Biochemist: What surface does this minibinder cover on its target, the two-component response regulator CreB?

The target sequence is: MMNNKKQILCVEDDAAILLPLRYALEKEDWQVFWANTGNQAIDMIGQQAFDFIILDVGLPDLNGFEVCKKIRTFNQTPLLFLTARDDEIDRIIGLEIGADDYCPKPFSAREIVSRIKAIWRRMDLQNQQRNFQQNNLQQNENLSENSENKNLQTWQCHDESLKIHYLNQSLQLTRYEYRLLKLLIEHPEQVFSRQQLMDHVWENPEHSLERTVDTHIKSIRNKLKQISPENDPIETHRGFGYSLKKQ

The starting binder, 70 residues long, is: SSSLEDEVEDFVREIEKVMGFELTSEEEEEIIEKAEKKVGATSSPDDDDRLDKLLQPAAKLFLEIKKRRQ

Predicted complex (target, then binder):
């Protein structure tokens, strides 16, 4: 309600890291808030809205991955991890927990500013697409004479809970797995290249490897197989990409 | 002075404001000189890159002075 400045929460206990970052963020005319523990960050996010969260993995009270998990139970503000090392395991864990990006230390504050802007730009595109799809779905629903029992559908998406039901059973999906599978469900039989999947689903595709898509598809397939071992509803088109099979 | 040196001075004074801890003029000059010395041999493609390389050492030196004076 107060002003139109973007509000950034920085969760970092090391002032030598925070102070240059704060300076660069404030030069963009963004307002910076500082939490030096994970618990303080969770409290602040519960009390006010932020436009971006920068979260150090190495906090004095909680592991930053645990902080992100807790935040994601009630808040979807875009979030970037600061990591102590360029560790492949930390990158994979961060993406599966629902982070939007990561940045290893040492980092350029200018690079962080650029990553924030890129994530906000992609969120604006996704919101425009969601609004367009929601309007189209409501119009199509009105044109559809039959809103029969949705329990007979192979796929049911519950956007508020970030859950997808396959054959009336809930899937335990990460944020990126949910986005990936939902995109395929919304465009049945359409073949998406790995690059197209990255552009639609990842906020910062230039930092993600195309094999990250393959890893997520493999994880989704394993979860689908646990529900129905004889079906493989995702189709791989070698050299072209992925699609959802005809139902 | 150069716009780069002016920017580092502005950064140091912003830290003083944020941290509620004032440096002497001699301490401000020490920070700038030592940060420049630490970065001075490193090639930088432009002034923005060099500024990025100066700010963290400057912040670290500020915090060391603050700790020393308690």
């Amino acid at each position: 309600m107060m002003n139109n400045k973007k509000q950034i929460l920085c969760v970092e206990d090391d002032a030598a890291i925070l102070l240059p970052l704060r300076y660069a963020l404030e030069k963009e005319d963004w307002q910076v808030f500082w939490a030096n523990t994970g618990n303080q960050a969770i409290d602040m996010i519960g009390q006010q809205a932020f436009d971006f969260i920068i979260l150090d993995v190495g906090l004095p009270d909680l592991n930053g991955f645990e902080v992100c998990k807790k935040i994601r139970t009630f808040n979807q503000t875009p979030l970037l991890f600061l990591t102590a090392r360029d560790d492949e395991i930390d990158r994979i864990i961060g993406l599966e927990i629902g982070a939007d990006d990561y940045c290893p230390k040492p980092f350029s504050a200018r690079e962080i500013v650029s990553r924030i802007k890129a994530i906000w730009r992609r969120m604006d595109l996704q919101n425009q697409q969601r609004n367009f799809q929601q309007n189209n779905l409501q119009q199509n629903e009105n044109l559809s004479e039959n809103s029969e029992n949705k329990n007979l559908q192979t796929w049911q998406c519950h956007d508020e809970s970030l859950k997808i039901h396959y054959l009336n059973q809930s899937l335990q999906l990460t944020r990126y797995e949910y986005r990936l599978l939902k995109l395929l469900i919304e465009h049945p039989e359409q073949v998406f290249s790995r690059q197209q999947l990255m552009d639609h689903v990842w906020e910062n595709p230039e930092h993600s490897l195309e094999r990250t898509v393959d890893t997520h598809i493999k994880s989704i397939r394993n979860k689908l197989k646990q529900i129905s071992p004889e079906n493989d509803p995702i189709e791989t088109h070698r050299g072209f990409g992925y699609s959802l099979k005809k139902q | 002075s150069s716009s780069l040196e002016d920017e580092v001075e502005d950064f140091v004074r912003e830290i003083e404001k944020v941290m509620g801890f004032e440096l002497t003029s001699e301490e401000e000059e020490e920070i700038i000189e030592k940060a420049e010395k630490k970065v001075g041999a490193t090639s930088s493609p432009d002034d923005d890159d060099r500024l990025d390389k100066l700010l963290q050492p400057a912040a670290k030196l500020f915090l060391e002075i603050k700790k020393r004076r308690q």

Structural biologist: Binder helices 1 and 3 cover a largely nonpolar helical patch made of the target's Ala15, Ala16, Leu19, Pro20 and Tyr23. The target's Arg22, Glu26 and Lys27 border it, with Ser108 and Arg110 nearby. All structures and binding changes here are computed, not measured.

Biochemist: Taking that design as the baseline, is the target predicted to be bound less tightly after Asp48→Glu/Leu63→Trp?

Structural biologist: Yes, far less tightly. In the baseline, Asp48 rests against the target's Arg110, and Leu63 against its Ala15 and Ala16. This candidate has no reliable placement. Tryptophan may be too bulky there, but neither swap is tested alone.

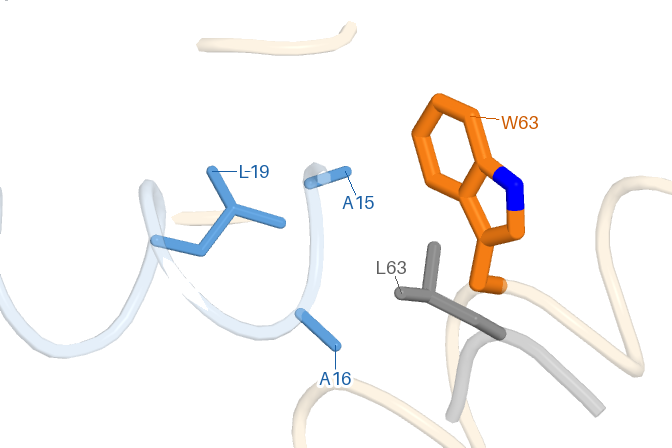
Leu63→Trp beside the target's Ala15, Ala16 and Leu19, with the old side chain gray, the new one orange and target residues blue. In every panel, a dashed line is a polar contact in that particular model; the discussion ignores those that don't recur across predictions.

Biochemist: Is predicted binding lower or higher after Asp48→Tyr?

Structural biologist: Lower. Tyrosine still lies against the target's Arg110, while binder Ala59 loses touch with target Leu19. A negative charge probably suits that arginine better than a neutral ring.

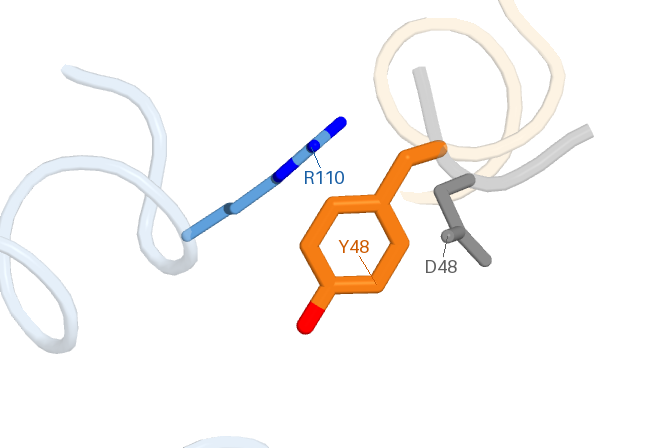
Asp48→Tyr beside the target's Arg110.

Biochemist: Does Leu55→His show enhanced modelled affinity over the baseline?

Structural biologist: No, greatly diminished. Leu55, on helix 3, sits against the target's Pro20 and Tyr23, and with histidine no dependable complex emerges. Burying a polar side chain against those rings is probably costly.

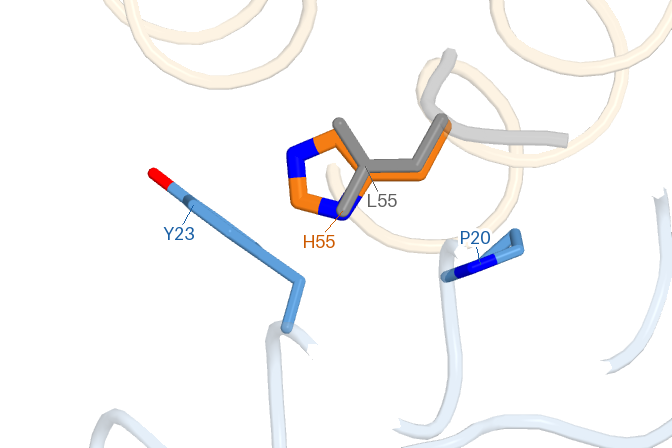
Leu55→His beside the target's Pro20 and Tyr23.

Biochemist: Should we expect looser binding after Lys60→Pro?

Structural biologist: Yes, the prediction is much looser. Lys60 touches the target's Ala16, whereas the proline candidate cannot be placed with certainty. Proline lacks the backbone hydrogen that a helix needs, so it may distort helix 3.

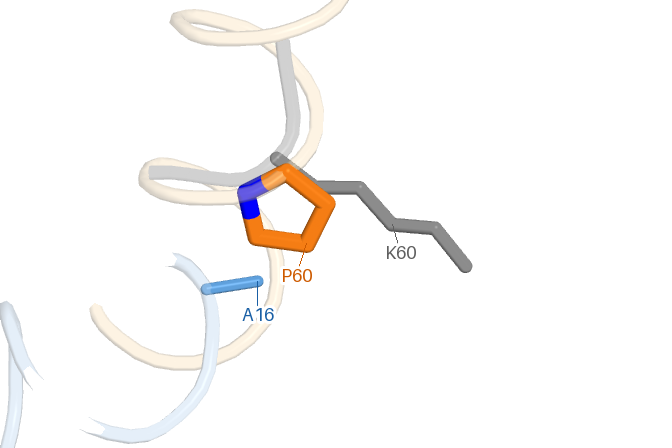
Lys60→Pro beside the target's Ala16.

Biochemist: Does computed binding fall or rise with Phe11→Ser?

Structural biologist: It falls steeply. Phe11 reaches from helix 1 across the target's Leu19, Pro20 and Tyr23. Serine leaves the docking unresolved, presumably because something so small and polar cannot cover that patch.

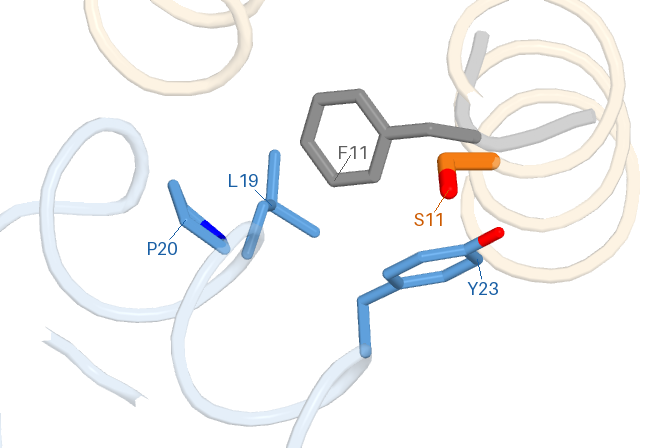
Phe11→Ser, laid onto the baseline's pose, with the target's Leu19, Pro20 and Tyr23.

Biochemist: Is predicted affinity enhanced by Glu7→Val?

Structural biologist: No, diminished. Glu7, on helix 1, hydrogen-bonds to the target's Tyr23 and forms a salt bridge with its Lys27. Valine only grazes Tyr23. Binder Asp10 picks up both partners, apparently without making up the loss, and binder Asp46 loses its salt bridge to target Arg110.

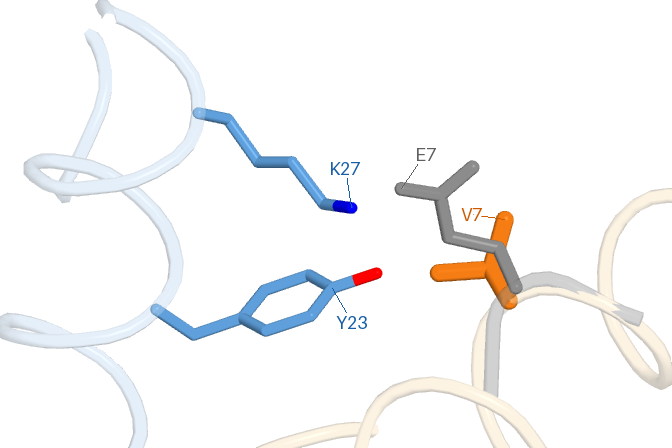
Glu7→Val beside the target's Tyr23 and Lys27.

Biochemist: Is the target held less tightly in the model after Phe11→Ile?

Structural biologist: Yes, far less. Phenylalanine's contacts with the target's Leu19, Pro20 and Tyr23 give way to no trustworthy arrangement. Since both isoleucine and serine fare badly, the broad aromatic ring seems to matter beyond hydrophobicity alone.

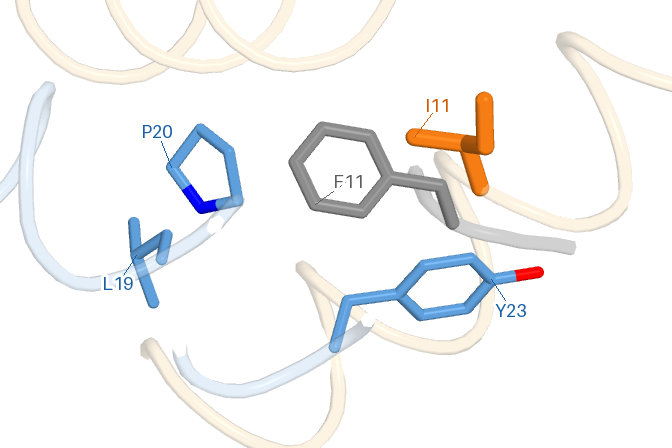
Phe11→Ile, laid onto the baseline's pose, with the target's Leu19, Pro20 and Tyr23.

Biochemist: Is predicted binding lower or higher after Glu14→Met?

Structural biologist: Higher, and this candidate becomes the baseline. Glu14, on helix 1, sits near the like charge of target Glu26. Methionine instead nestles against the target's Leu19, Arg22 and Tyr23, plausibly trading repulsion for nonpolar packing. Binder Asp10 also reaches Tyr23, although Asp46 and Asp48 let go of target Arg110.

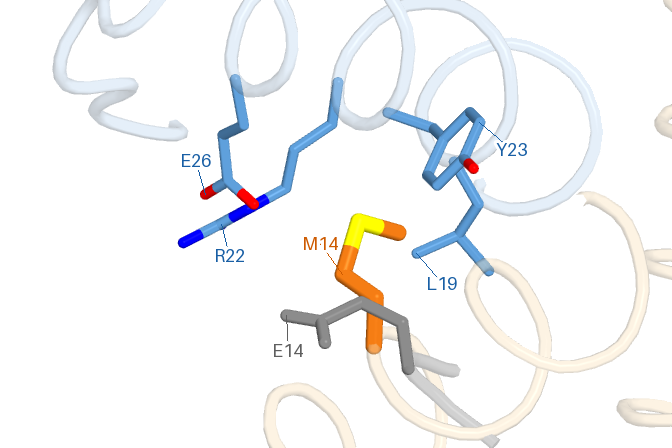
Glu14→Met among the target's Leu19, Arg22, Tyr23 and Glu26.

Biochemist: Does Met14→Leu/Leu63→Ala improve computed affinity over this new baseline?

Structural biologist: No, it drops sharply, and the binder has no clear position. Branched leucine may fit the target's Leu19, Arg22 and Tyr23 less well than flexible methionine, and alanine may fall short of the target's Ala15 and Ala16. Either swap could be responsible.

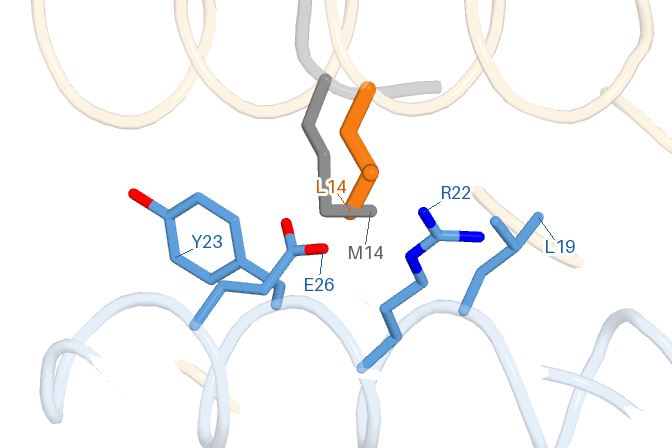
Met14→Leu among the target's Leu19, Arg22, Tyr23 and Glu26.

Biochemist: Is binding expected to be less tight after Asp49→Met?

Structural biologist: No, about equally tight, so the baseline stays. Asp49, on helix 3, has no lasting contact with the target. Methionine reaches target Ser108, and binder Asp48 regains target Arg110, but these contacts bring no evident benefit.

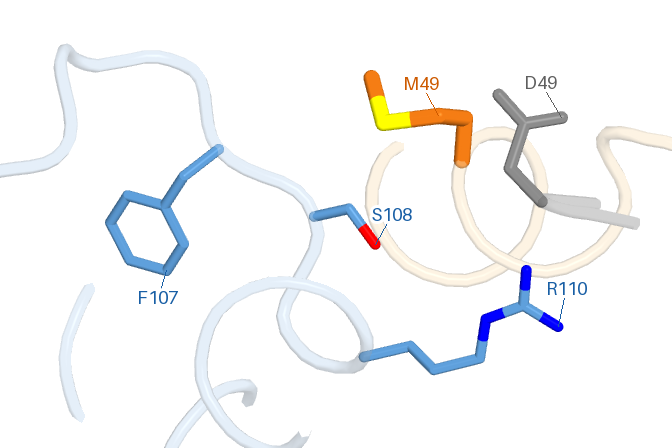
Asp49→Met near the target's Phe107, Ser108 and Arg110.

Biochemist: Which way does modelled binding move with Ala59→Glu/Lys60→Glu?

Structural biologist: Far lower. In the starting design, these helix 3 residues meet the target's Ala16, Leu19 and Pro20. With the glutamates, no convincing complex forms. That nonpolar surface probably cannot repay the cost of stripping water from carboxylates, though the swaps cannot be judged separately.

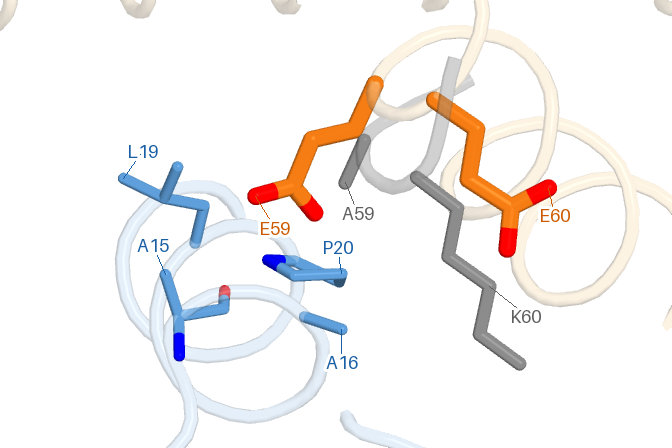
Ala59→Glu/Lys60→Glu beside the target's Ala15, Ala16, Leu19 and Pro20.

Biochemist: Does Lys38→Ile/Asp52→Glu show enhanced predicted affinity?

Structural biologist: Yes, enhanced, and both swaps join the baseline. Asp52, on helix 3, hydrogen-bonds to target Ser108. The longer glutamate keeps that bond and adds a salt bridge to target Arg110 and a hydrogen bond to its backbone. Binder Asp48 also pairs with that arginine. Position 38, on helix 2, makes no steady target contact either way, so Glu52 is the more visible explanation, but its effect is not isolated.

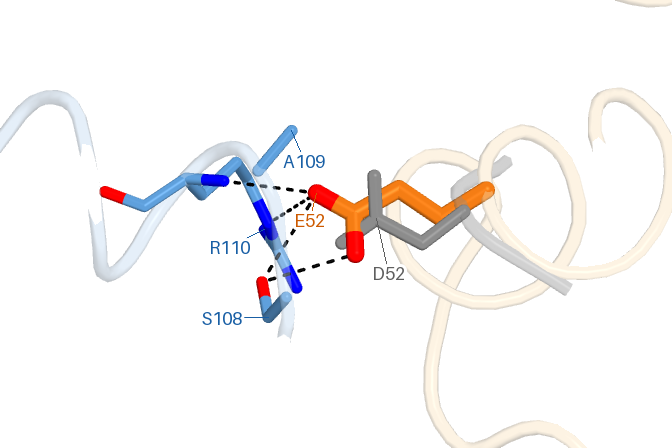
Asp52→Glu beside the target's Ser108, Ala109 and Arg110.

Biochemist: Is the target predicted to be bound less tightly after Asp10→Glu?

Structural biologist: Yes, less tightly. Asp10, on helix 1, leans on target Tyr23. Glutamate keeps that contact, hydrogen-bonds to the tyrosine and forms a salt bridge with target Lys27. The contacts do not explain the loss.

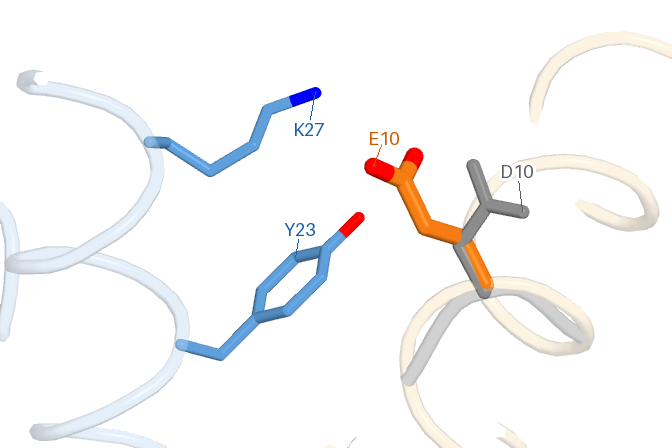
Asp10→Glu beside the target's Tyr23 and Lys27.

Biochemist: Is computed binding lower or higher after Glu7→Arg/Leu63→Phe?

Structural biologist: Much lower. Arginine only brushes target Tyr23, giving up glutamate's hydrogen bonds and its salt bridge to target Lys27, which it may repel. Phenylalanine touches the target's Ala15 and Leu19 rather than Ala15 and Ala16, and binder Met14 loses target Arg22. The valine result suggests that losing Glu7 contributes, but phenylalanine's share is unknown.

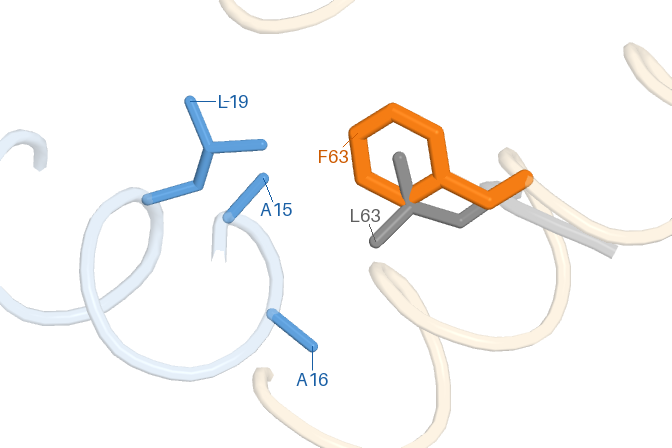
Leu63→Phe beside the target's Ala15, Ala16 and Leu19.

Biochemist: Does Glu7→Tyr/Asp10→Ile enhance modelled affinity?

Structural biologist: No, it is greatly diminished, and the binder's placement is uncertain. Both acidic residues next to the target's Tyr23 are gone, including the partner of its Lys27. This edge probably prefers carboxylates, though the two effects are entangled.

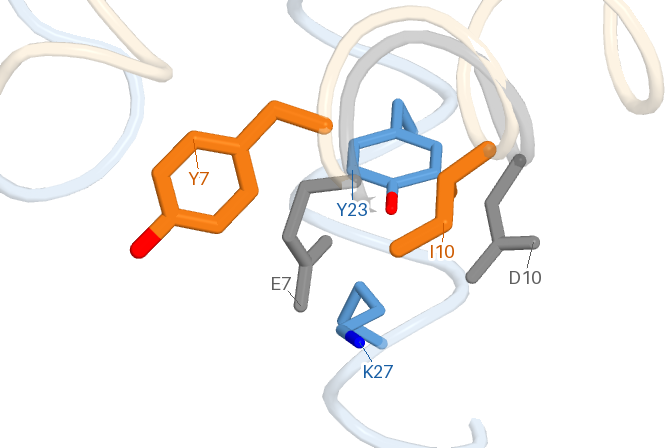
Glu7→Tyr/Asp10→Ile, laid onto the baseline's pose, with the target's Tyr23 and Lys27.

Biochemist: Should we expect a weaker hold after Glu52→Phe/Leu63→Ile?

Structural biologist: Yes, much weaker in the prediction. Phenylalanine lies against the target's Ala24, Ala109 and Arg110, but cannot reproduce glutamate's hydrogen bonds or salt bridge. Isoleucine keeps leucine's contacts with the target's Ala15 and Ala16. That points toward position 52 without clearing isoleucine.

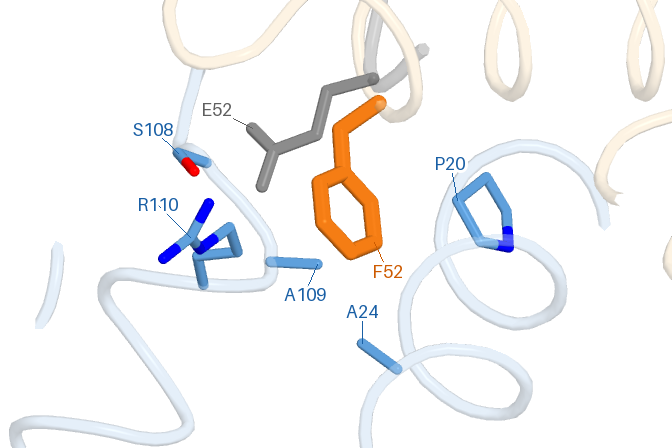
Glu52→Phe among the target's Pro20, Ala24, Ser108, Ala109 and Arg110.

Biochemist: Is predicted binding lower or higher after Ile15→Ala in the binder?

Structural biologist: Higher, and the swap is kept. Both side chains touch target Leu19, but with alanine, binder Val18 also reaches that leucine, and binder Met19 meets the target's Ala15 and Leu19. The smaller residue may let helix 1 settle closer. That apparently outweighs some losses: Asp48's salt bridge and Glu52's packing with target Arg110, and Leu55's contact with target Pro20.

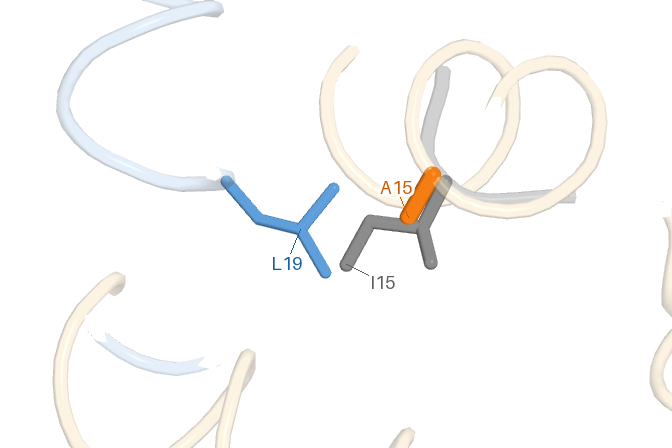
The binder's Ile15→Ala beside the target's Leu19.

Biochemist: Which design comes out best overall?

Structural biologist: The one carrying Glu14→Met/Ile15→Ala/Lys38→Ile/Asp52→Glu. It is predicted to bind far better than the start, with a well-defined interface.

Its sequence is: SSSLEDEVEDFVRMAEKVMGFELTSEEEEEIIEKAEKIVGATSSPDDDDRLEKLLQPAAKLFLEIKKRRQ

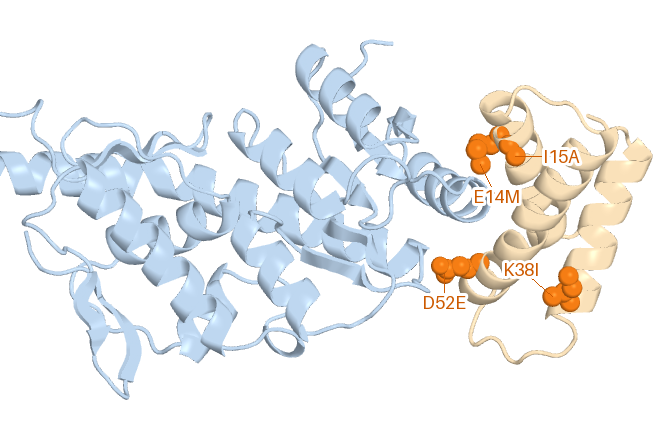
The whole final complex, with the target pale blue, the binder pale orange and side chains that differ from the start as orange spheres.

Biochemist: So what does this target want from a binder?

Structural biologist: The predictions favor a nonpolar center with acidic edges. On binder helix 1, that means aromatic Phe11 and flexible Met14 over the target's Leu19 and Tyr23, and a small residue at 15, with Val18 and Met19 reaching the target's Leu19 and Trp34. On helix 3, nonpolar Leu55, Ala59 and Leu63 cover the target from Tyr23 through Pro20 to Ala15 and Ala16, though positions 59 and 63 are never varied alone.

At one edge, the predictions favor Glu7 bonding to the target's Tyr23 and Lys27, with aspartate rather than glutamate at 10. At the other, Glu52 ends up hydrogen-bonded to target Ser108 and the backbone of target Ala109, while binder Asp46 and Asp48 meet target Arg110.

They argue against polar or charged side chains on the central patch, an acid beside target Glu26, proline within helix 3, losing the ring at 11, and replacing the edge acids at 7, 48 or 52 with nonpolar or aromatic residues.